The target is an AcrR family transcriptional regulator from Saccharothrix.

Target sequence: MMARQREPGTRDRILDTAARLFTEHGVRAVGMQRIVDECGCGKNLLYREFPGKDALVVAHLARIRSLWMDQVEQATAPLVDDPAAQLVAITRLAAGQVGEVDYRGCAFRNCFTEFPDHEVGRFAADHLADVRAHIGELTRQTGLPNPELLAERIWLVIEGMYATAAHPGGERAGEVGVALVAELTGTTPTTNRSQHPA

Starting minibinder sequence: MSEELTPEEKEEVKEIVKELVAIMKENKIPLFRMFGVIALVELGGKPDDPEFQKEVAEKLKVSLETAKKILELLKKRGVGDIRRELVKS

The predicted pose of the binder on its target:
Amino acid sequence: MMARQREPGTRDRILDTAARLFTEHGVRAVGMQRIVDECGCGKNLLYREFPGKDALVVAHLARIRSLWMDQVEQATAPLVDDPAAQLVAITRLAAGQVGEVDYRGCAFRNCFTEFPDHEVGRFAADHLADVRAHIGELTRQTGLPNPELLAERIWLVIEGMYATAAHPGGERAGEVGVALVAELTGTTPTTNRSQHPA
Amino acid sequence: MSEELTPEEKEEVKEIVKELVAIMKENKIPLFRMFGVIALVELGGKPDDPEFQKEVAEKLKVSLETAKKILELLKKRGVGDIRRELVKS
Repeated sequence: MMARQREPGTRDRILDTAARLFTEHGVRAVGMQRIVDECGCGKNLLYREFPGKDALVVAHLARIRSLWMDQVEQATAPLVDDPAAQLVAITRLAAGQVGEVDYRGCAFRNCFTEFPDHEVGRFAADHLADVRAHIGELTRQTGLPNPELLAERIWLVIEGMYATAAHPGGERAGEVGVALVAELTGTTPTTNRSQHPA
Repeated sequence: MSEELTPEEKEEVKEIVKELVAIMKENKIPLFRMFGVIALVELGGKPDDPEFQKEVAEKLKVSLETAKKILELLKKRGVGDIRRELVKS
């Protein structure tokens, strides 16, 4: 039996509607009543699934987090013995996100900024900490010198990509970020990455 | 969600994470893949659900028995507290 559901439930329909509205208008601008109206669900049903807007926003972030983890697994699975290539692959995933049509900033970074001492912001910060920890694990596996500093440098490059791409003139943020991480890890698009320590 | 754990609660979380890390090391489960399982629990995956247990076993590439052990550990305390301690280890 397939692990995935064949029919989306009411919770998934609500999340799909919320995700569209949050993406189009930002989290702050979208209230629970608007989601009721757009989803066509009952108000009682919405609140049964999500006791408030905070719970709905956290569920939205959790779904994006799960998708990110799946994307990372897919991108890094063929590179299991090459942590430097994995770091570049993760950076390429971030580059793809910032290059999407209508990119308006990273959902996690936006929520952390908007809700810093709040459940939503805490969830966003926790996700970003997990991503940062994964980068640190990979840099330690490279065998390159000063892996903690390398992880910090790579993190700053990735942060810069997400921030810069949201601004006019930031169209090359992804391309530049990937090139910088490749330089920091001693990998180039024309260099055989299998020559680097695992 | 608790903002701050008592010293006793912190020690309990540390012991859970020690056991979790030992299982991860024995089964060669990388940290990011465990973060993926934690994300599924956050999204509503239920540790006692047989179908979810099978999904976790598949995702982690471990036996069903090992997946059940992992999920039992994740169930003992709030998964957010376990996640935060796991990042430190």

Every structure described here, and every gain, loss or lack of change in binding, was computed rather than measured.

Trial 1 made R33K, L43S and R84N in the starting binder, the first parent. On binder helix 2, Arg33 had formed a salt bridge with target Glu73, and Leu43 had rested against target Ala62 and Arg63. On helix 5, Arg84 had paired with target Asp126 while lying near the like charge of target Arg122. The variant was predicted to bind far worse and was dropped. It could not be placed reliably on the target. Losing a hydrophobic contact and a charge pair together may have been too much, but no single edit could be blamed.

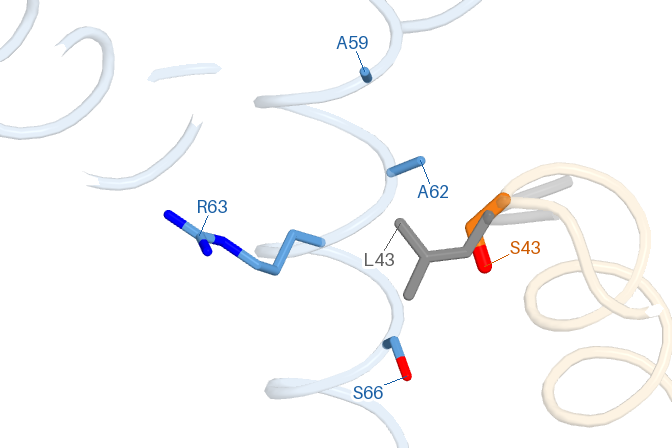
L43S near target Ala62, Arg63 and Ser66, with the variant laid onto the parent's pose, the old side chain gray, the new one orange and target residues blue. Throughout, dashed lines are the polar contacts of just the one model drawn; a bond that most other predictions lack is treated as absent in the text.

Trial 2 made V87R on helix 5, where the valine had leaned on target Ala133. Predicted affinity was far higher, and this variant became the parent. Arg87 formed salt bridges with target Asp126 and Asp130, hydrogen-bonded to the backbone of Asp126 and lay along Ala129 and Ala133. Arginine probably suited this patch because its aliphatic stem could cover the alanines while its tip reached the acids. The binder also shifted, bringing its Leu31 against target Glu137 and breaking the salt bridge from its Glu42 to target Arg65.

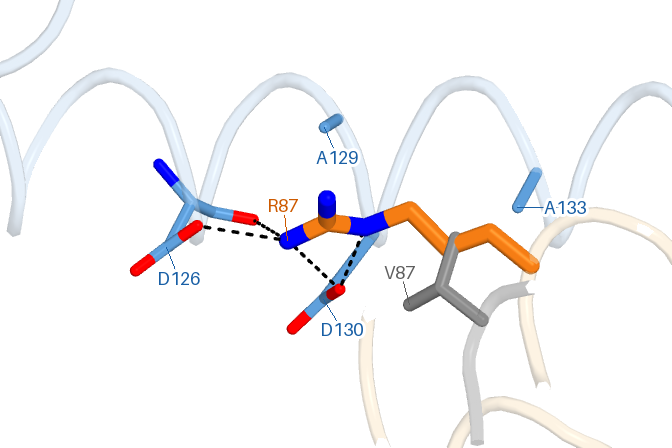
V87R with target Asp126, Ala129, Asp130 and Ala133.

Trial 3 made F35Q on helix 2. Phe35 had contacted target Asp130 and Ala133, with a backbone hydrogen bond to target Arg65. The calculation strongly disfavored the edit, and the parent was kept. Gln35 retained only the Asp130 contact, and the binder moved, pulling its Leu31 away from target Glu137. A flexible polar side chain apparently could not fill the space as the ring had.

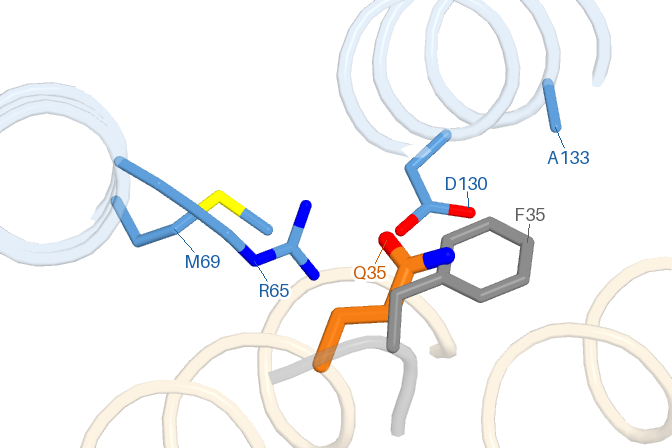
F35Q with target Arg65, Met69, Asp130 and Ala133.

Trial 4 combined L31I, R87Q and S89N. Binder Leu31 had touched target Ala133 and Glu137, Arg87 had bridged target Asp126 and Asp130, and the terminal Ser89 had grazed target Arg140. The set was predicted to be neutral and was not carried forward. Ile31 lay against target His134 and Glu137, and Asn89 made a backbone hydrogen bond to Arg140. Gln87 kept the alanine contacts and the bond to the Asp126 backbone, and hydrogen-bonded to Asp130. Reach and hydrogen bonding may therefore matter as much as charge at position 87, although the other edits could have masked a loss.

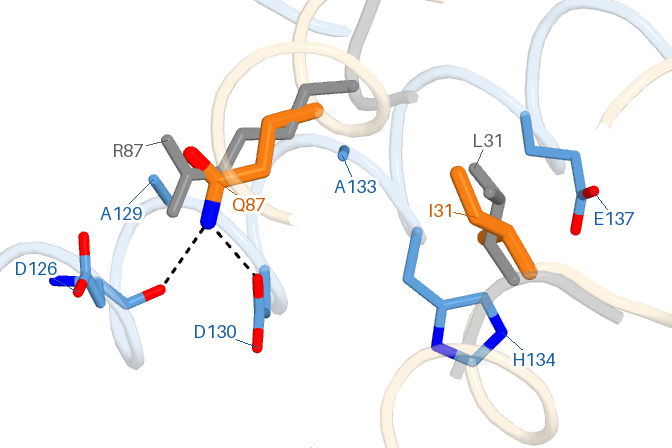
R87Q and L31I with target Asp126, Ala129, Asp130, Ala133, His134 and Glu137.

Trial 5 made M1R at the binder's N-terminus, where the methionine had only brushed target Asp117. Predicted affinity was about the same, so the parent stayed. Arg1 came near target Arg122, but a loose terminus can probably move away from a like charge at little cost.

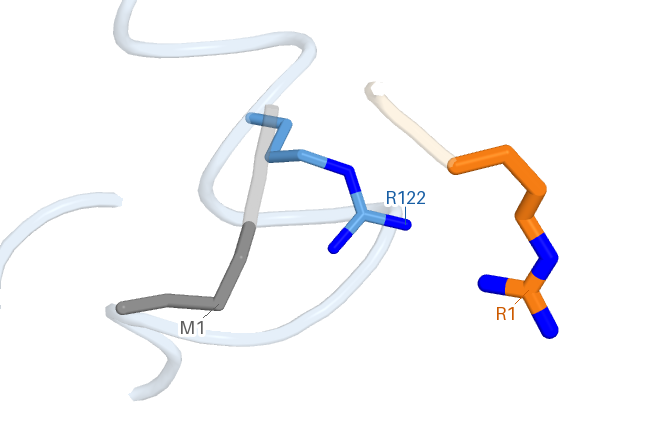
M1R near target Arg122, with the old binder laid onto the new pose.

Trial 6 made S89D at the other terminus, where the serine had been in marginal contact with target Arg140. This variant was predicted to bind more weakly and was set aside. Asp89 remained just as peripheral and formed no salt bridge. The contacts did not explain the loss.

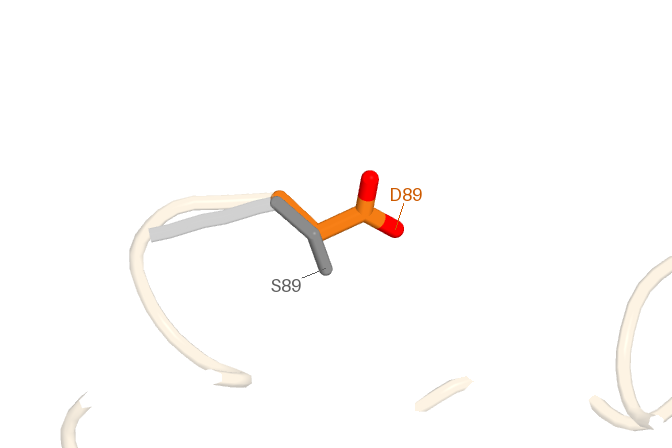
S89D, with no target residue close enough to be drawn.

Trial 7 made A39R on helix 2, where the alanine had sat against target Arg65. The edit was predicted to be strongly deleterious and was discarded. Arg39 reached target Phe123 and formed a salt bridge with Asp126, but also put its charge beside Arg65. Repulsion and added bulk at a close approach between helices likely outweighed the new pairing.

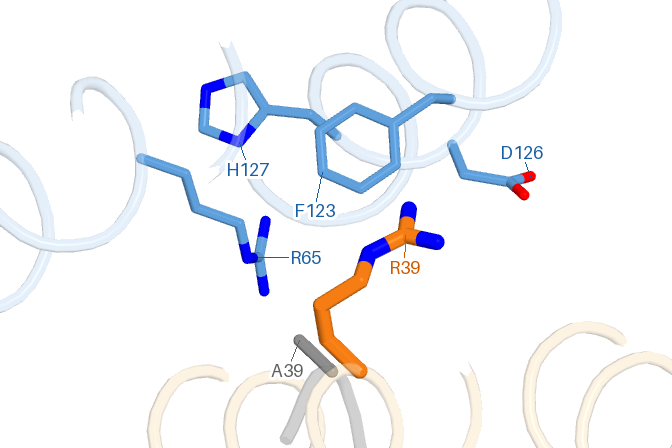
A39R with target Arg65, Phe123, Asp126 and His127.

Trial 8 combined R33Y, E42Q and R83Q. Binder Arg33 had paired with target Glu73, and Glu42 had lain near the like charge of target Asp126. Binder Arg83 had contacted target Asp126 and bridged to Asp130, but sat close to target Arg65. The variant was predicted to bind better and became the parent. Tyr33 rested on Glu73, Gln42 hydrogen-bonded to Arg65 and touched target Phe123, and Gln83 hydrogen-bonded to Asp130 and the Asp126 backbone. The pose shifted, giving binder Lys59 salt bridges to target Asp70 and Glu73 while binder Leu31 left target Glu137. Neutral amides plausibly suited a region of mixed charge by removing repulsions while supplying hydrogen bonds, though the credit could not be divided among the edits.

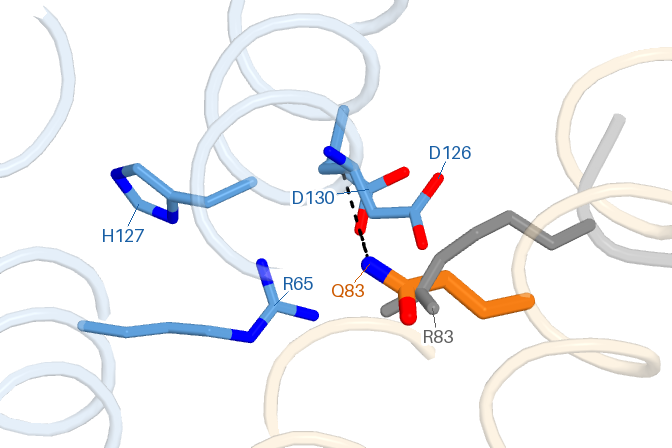
R83Q with target Arg65, Asp126, His127 and Asp130.

Trial 9 made F32L on helix 2, where the ring had nestled among target Met69, Val72, Glu73 and His134. The calculation neither favored nor disfavored it, and the parent kept Phe32. Leu32 held all those contacts except Met69, which binder Phe35 picked up. This site seemed to need hydrophobic bulk more than an aromatic ring.

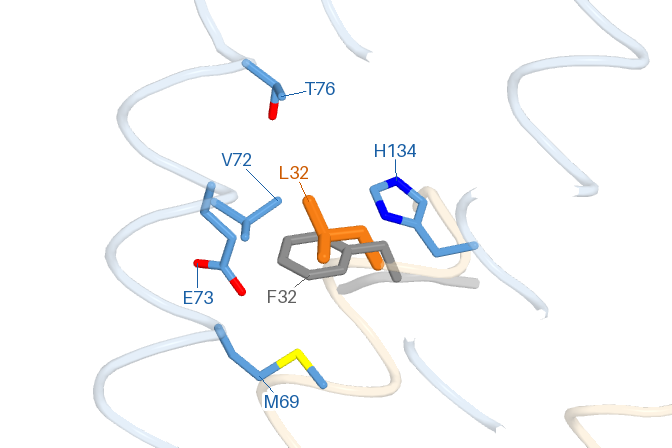
F32L with target Met69, Val72, Glu73, Thr76 and His134.

Trial 10 combined E4N, Y33R and F35G. Binder Glu4 had made no lasting target contact, Tyr33 had lain on target Glu73, and Phe35 on target Asp130. Predicted affinity was much lower, and the edits were dropped. No dependable binding arrangement emerged. F35G was the likeliest cause, given trial 3 and glycine's tendency to destabilize helices, but it was not tested alone.

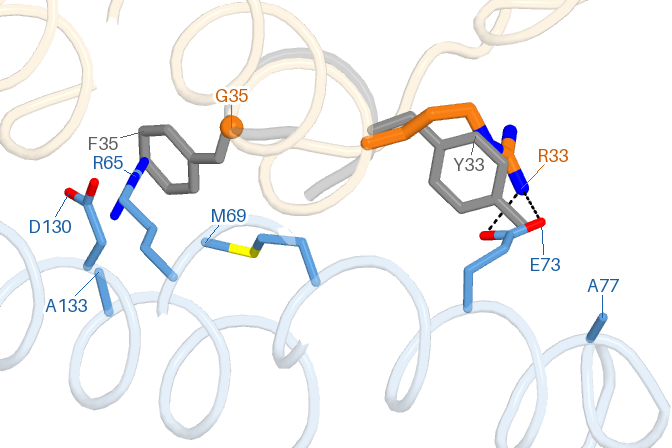
F35G and Y33R with target Arg65, Met69, Glu73, Ala77, Asp130 and Ala133.

Trial 11 made L40T on helix 2, where the leucine had only skimmed target Ser66. The variant was predicted to bind much more weakly, leaving the parent in place. Thr40 was equally remote, and binder Leu43 even gained a backbone hydrogen bond to target Arg11, so the contacts offered no explanation. Leu40 may have supported the binder's own fold, which a smaller, beta-branched polar residue would do poorly.

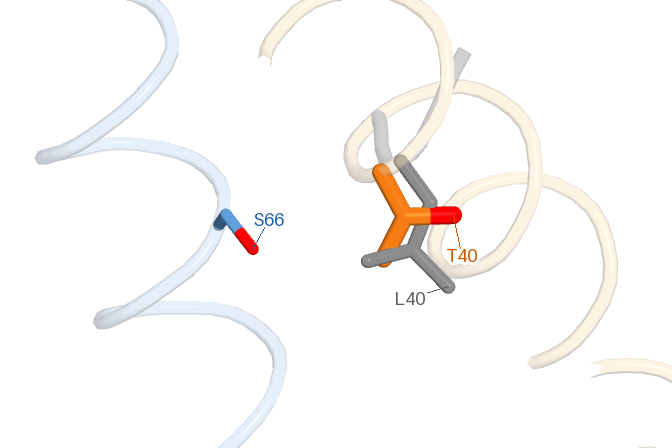
L40T near target Ser66.

Trial 12 made F35I, replacing the binder ring that lay against target Asp130. The calculation disfavored this by a wide margin, and Phe35 was retained. Ile35 still touched Asp130 and added target Met69, so no missing contact accounted for the result. Since glutamine and isoleucine both fared badly, the size and flat shape of phenylalanine probably mattered beyond simple hydrophobicity.

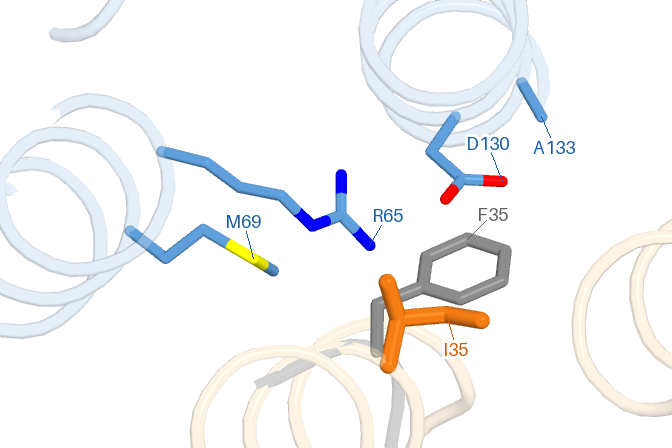
F35I with target Arg65, Met69, Asp130 and Ala133.

Trial 13 combined L43F, R84Y and R87D. Binder Leu43 had contacted target Ala62 and Arg63, Arg84 had paired with target Asp126, and Arg87 with both Asp126 and Asp130. The combination was predicted to be highly deleterious and was not kept. Its position on the target was too uncertain to assign contacts. Removing both arginines and facing an aspartate toward the acidic patch was a plausible cause, although the larger residue at 43 may also have contributed.

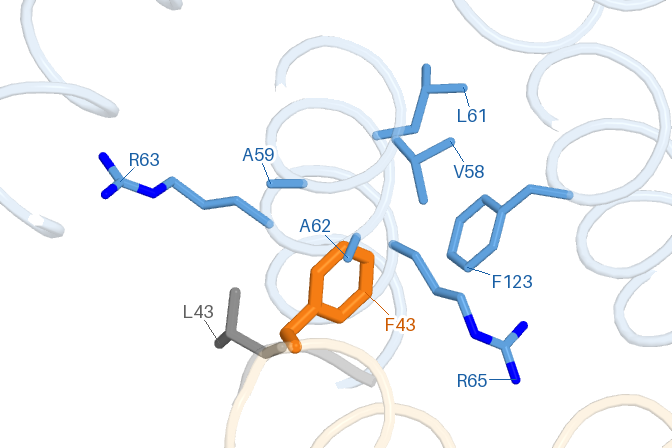
L43F near target Ala62, Arg63, Arg65 and Phe123, with the variant laid onto the parent's pose.

Trial 14 combined F32H, Y33R and A39L. Binder Phe32 had occupied the site around target Met69, Val72, Glu73 and His134, Tyr33 had touched Glu73, and Ala39 had faced target Arg65. This variant was predicted to bind far worse, and the parent stood. His32 hydrogen-bonded to Glu73 and His134 but left Met69 and Val72, while Arg33 bridged to Glu73. Leu39 contacted target Arg65, Ser66 and Phe123, and binder Gln42 lost its hydrogen bond to Arg65. Lost hydrophobic burial at 32 and crowding at 39 were both possible reasons.

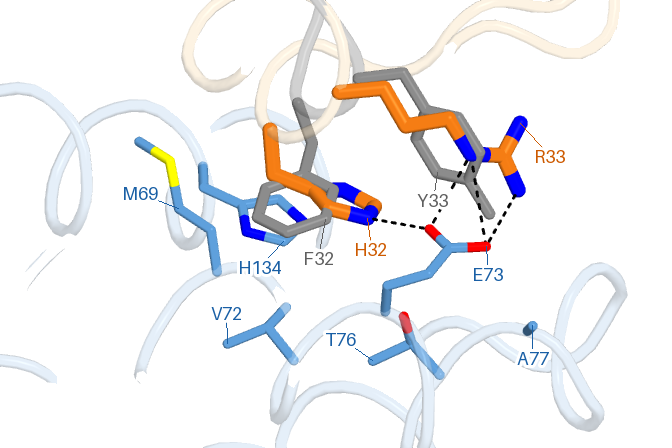
F32H and Y33R with target Met69, Val72, Glu73, Thr76, Ala77 and His134.

Trial 15 made G36R on helix 2, where the glycine had scarcely reached target Met69. The variant was predicted to bind more tightly and became the parent. Arg36 lay across target Met69 and Glu73 and formed a salt bridge with Asp70, while binder Lys59 gave up its bridges to both acids. Binder Phe35 also regained target Ala133. The arginine likely filled an empty space with a matching charge, and replacing glycine may have steadied the helix.

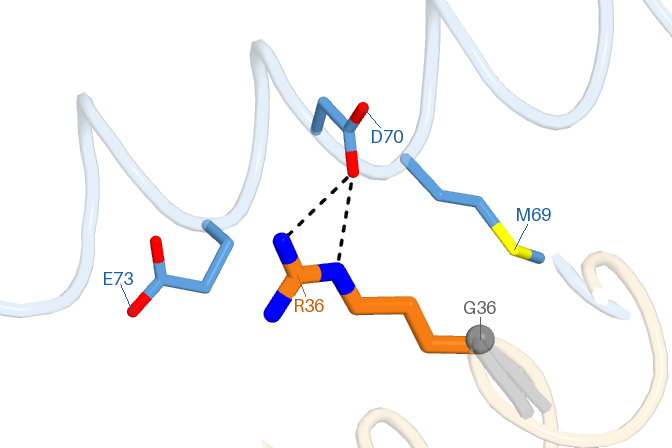
G36R with target Met69, Asp70 and Glu73.

That variant was the best overall. It carried R33Y, G36R, E42Q, R83Q and V87R, and was predicted to bind far better than the starting design, with a confidently modelled interface.

Final sequence: MSEELTPEEKEEVKEIVKELVAIMKENKIPLFYMFRVIALVQLGGKPDDPEFQKEVAEKLKVSLETAKKILELLKKRGVGDIQRELRKS

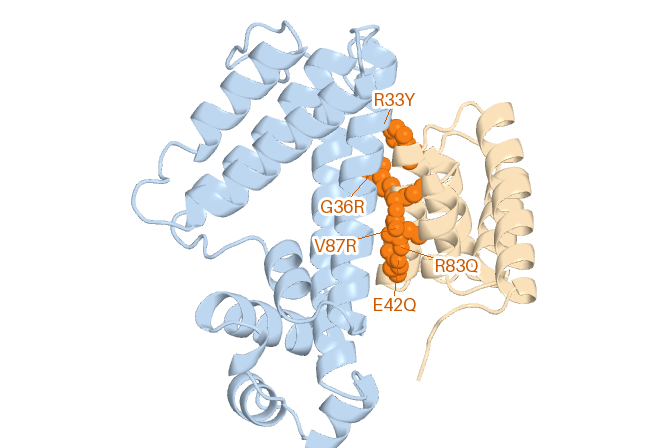
The final complex, with the target pale blue, the binder pale orange and side chains that differ from the start as orange spheres.

For this target, the predictions favored an interface carried by binder helices 2 and 5. Helix 2 wanted phenylalanine at 35, phenylalanine or leucine at 32 against target Val72 and His134, and arginine at 36 reaching over target Met69 to Asp70. Helix 5 wanted a long hydrogen-bond donor at 87, with arginine best supported, facing target Asp126 and Asp130. Glutamines at 42 and 83 and tyrosine at 33 were favored as a group. Leu43 and Arg84 appeared worth keeping, though they were only ever changed alongside other residues. The predictions argued against replacing Phe35, enlarging Ala39 beside target Arg65, putting threonine in place of Leu40 and, less certainly, pointing an acid at the target's aspartates. Edits at the termini brought no predicted gain.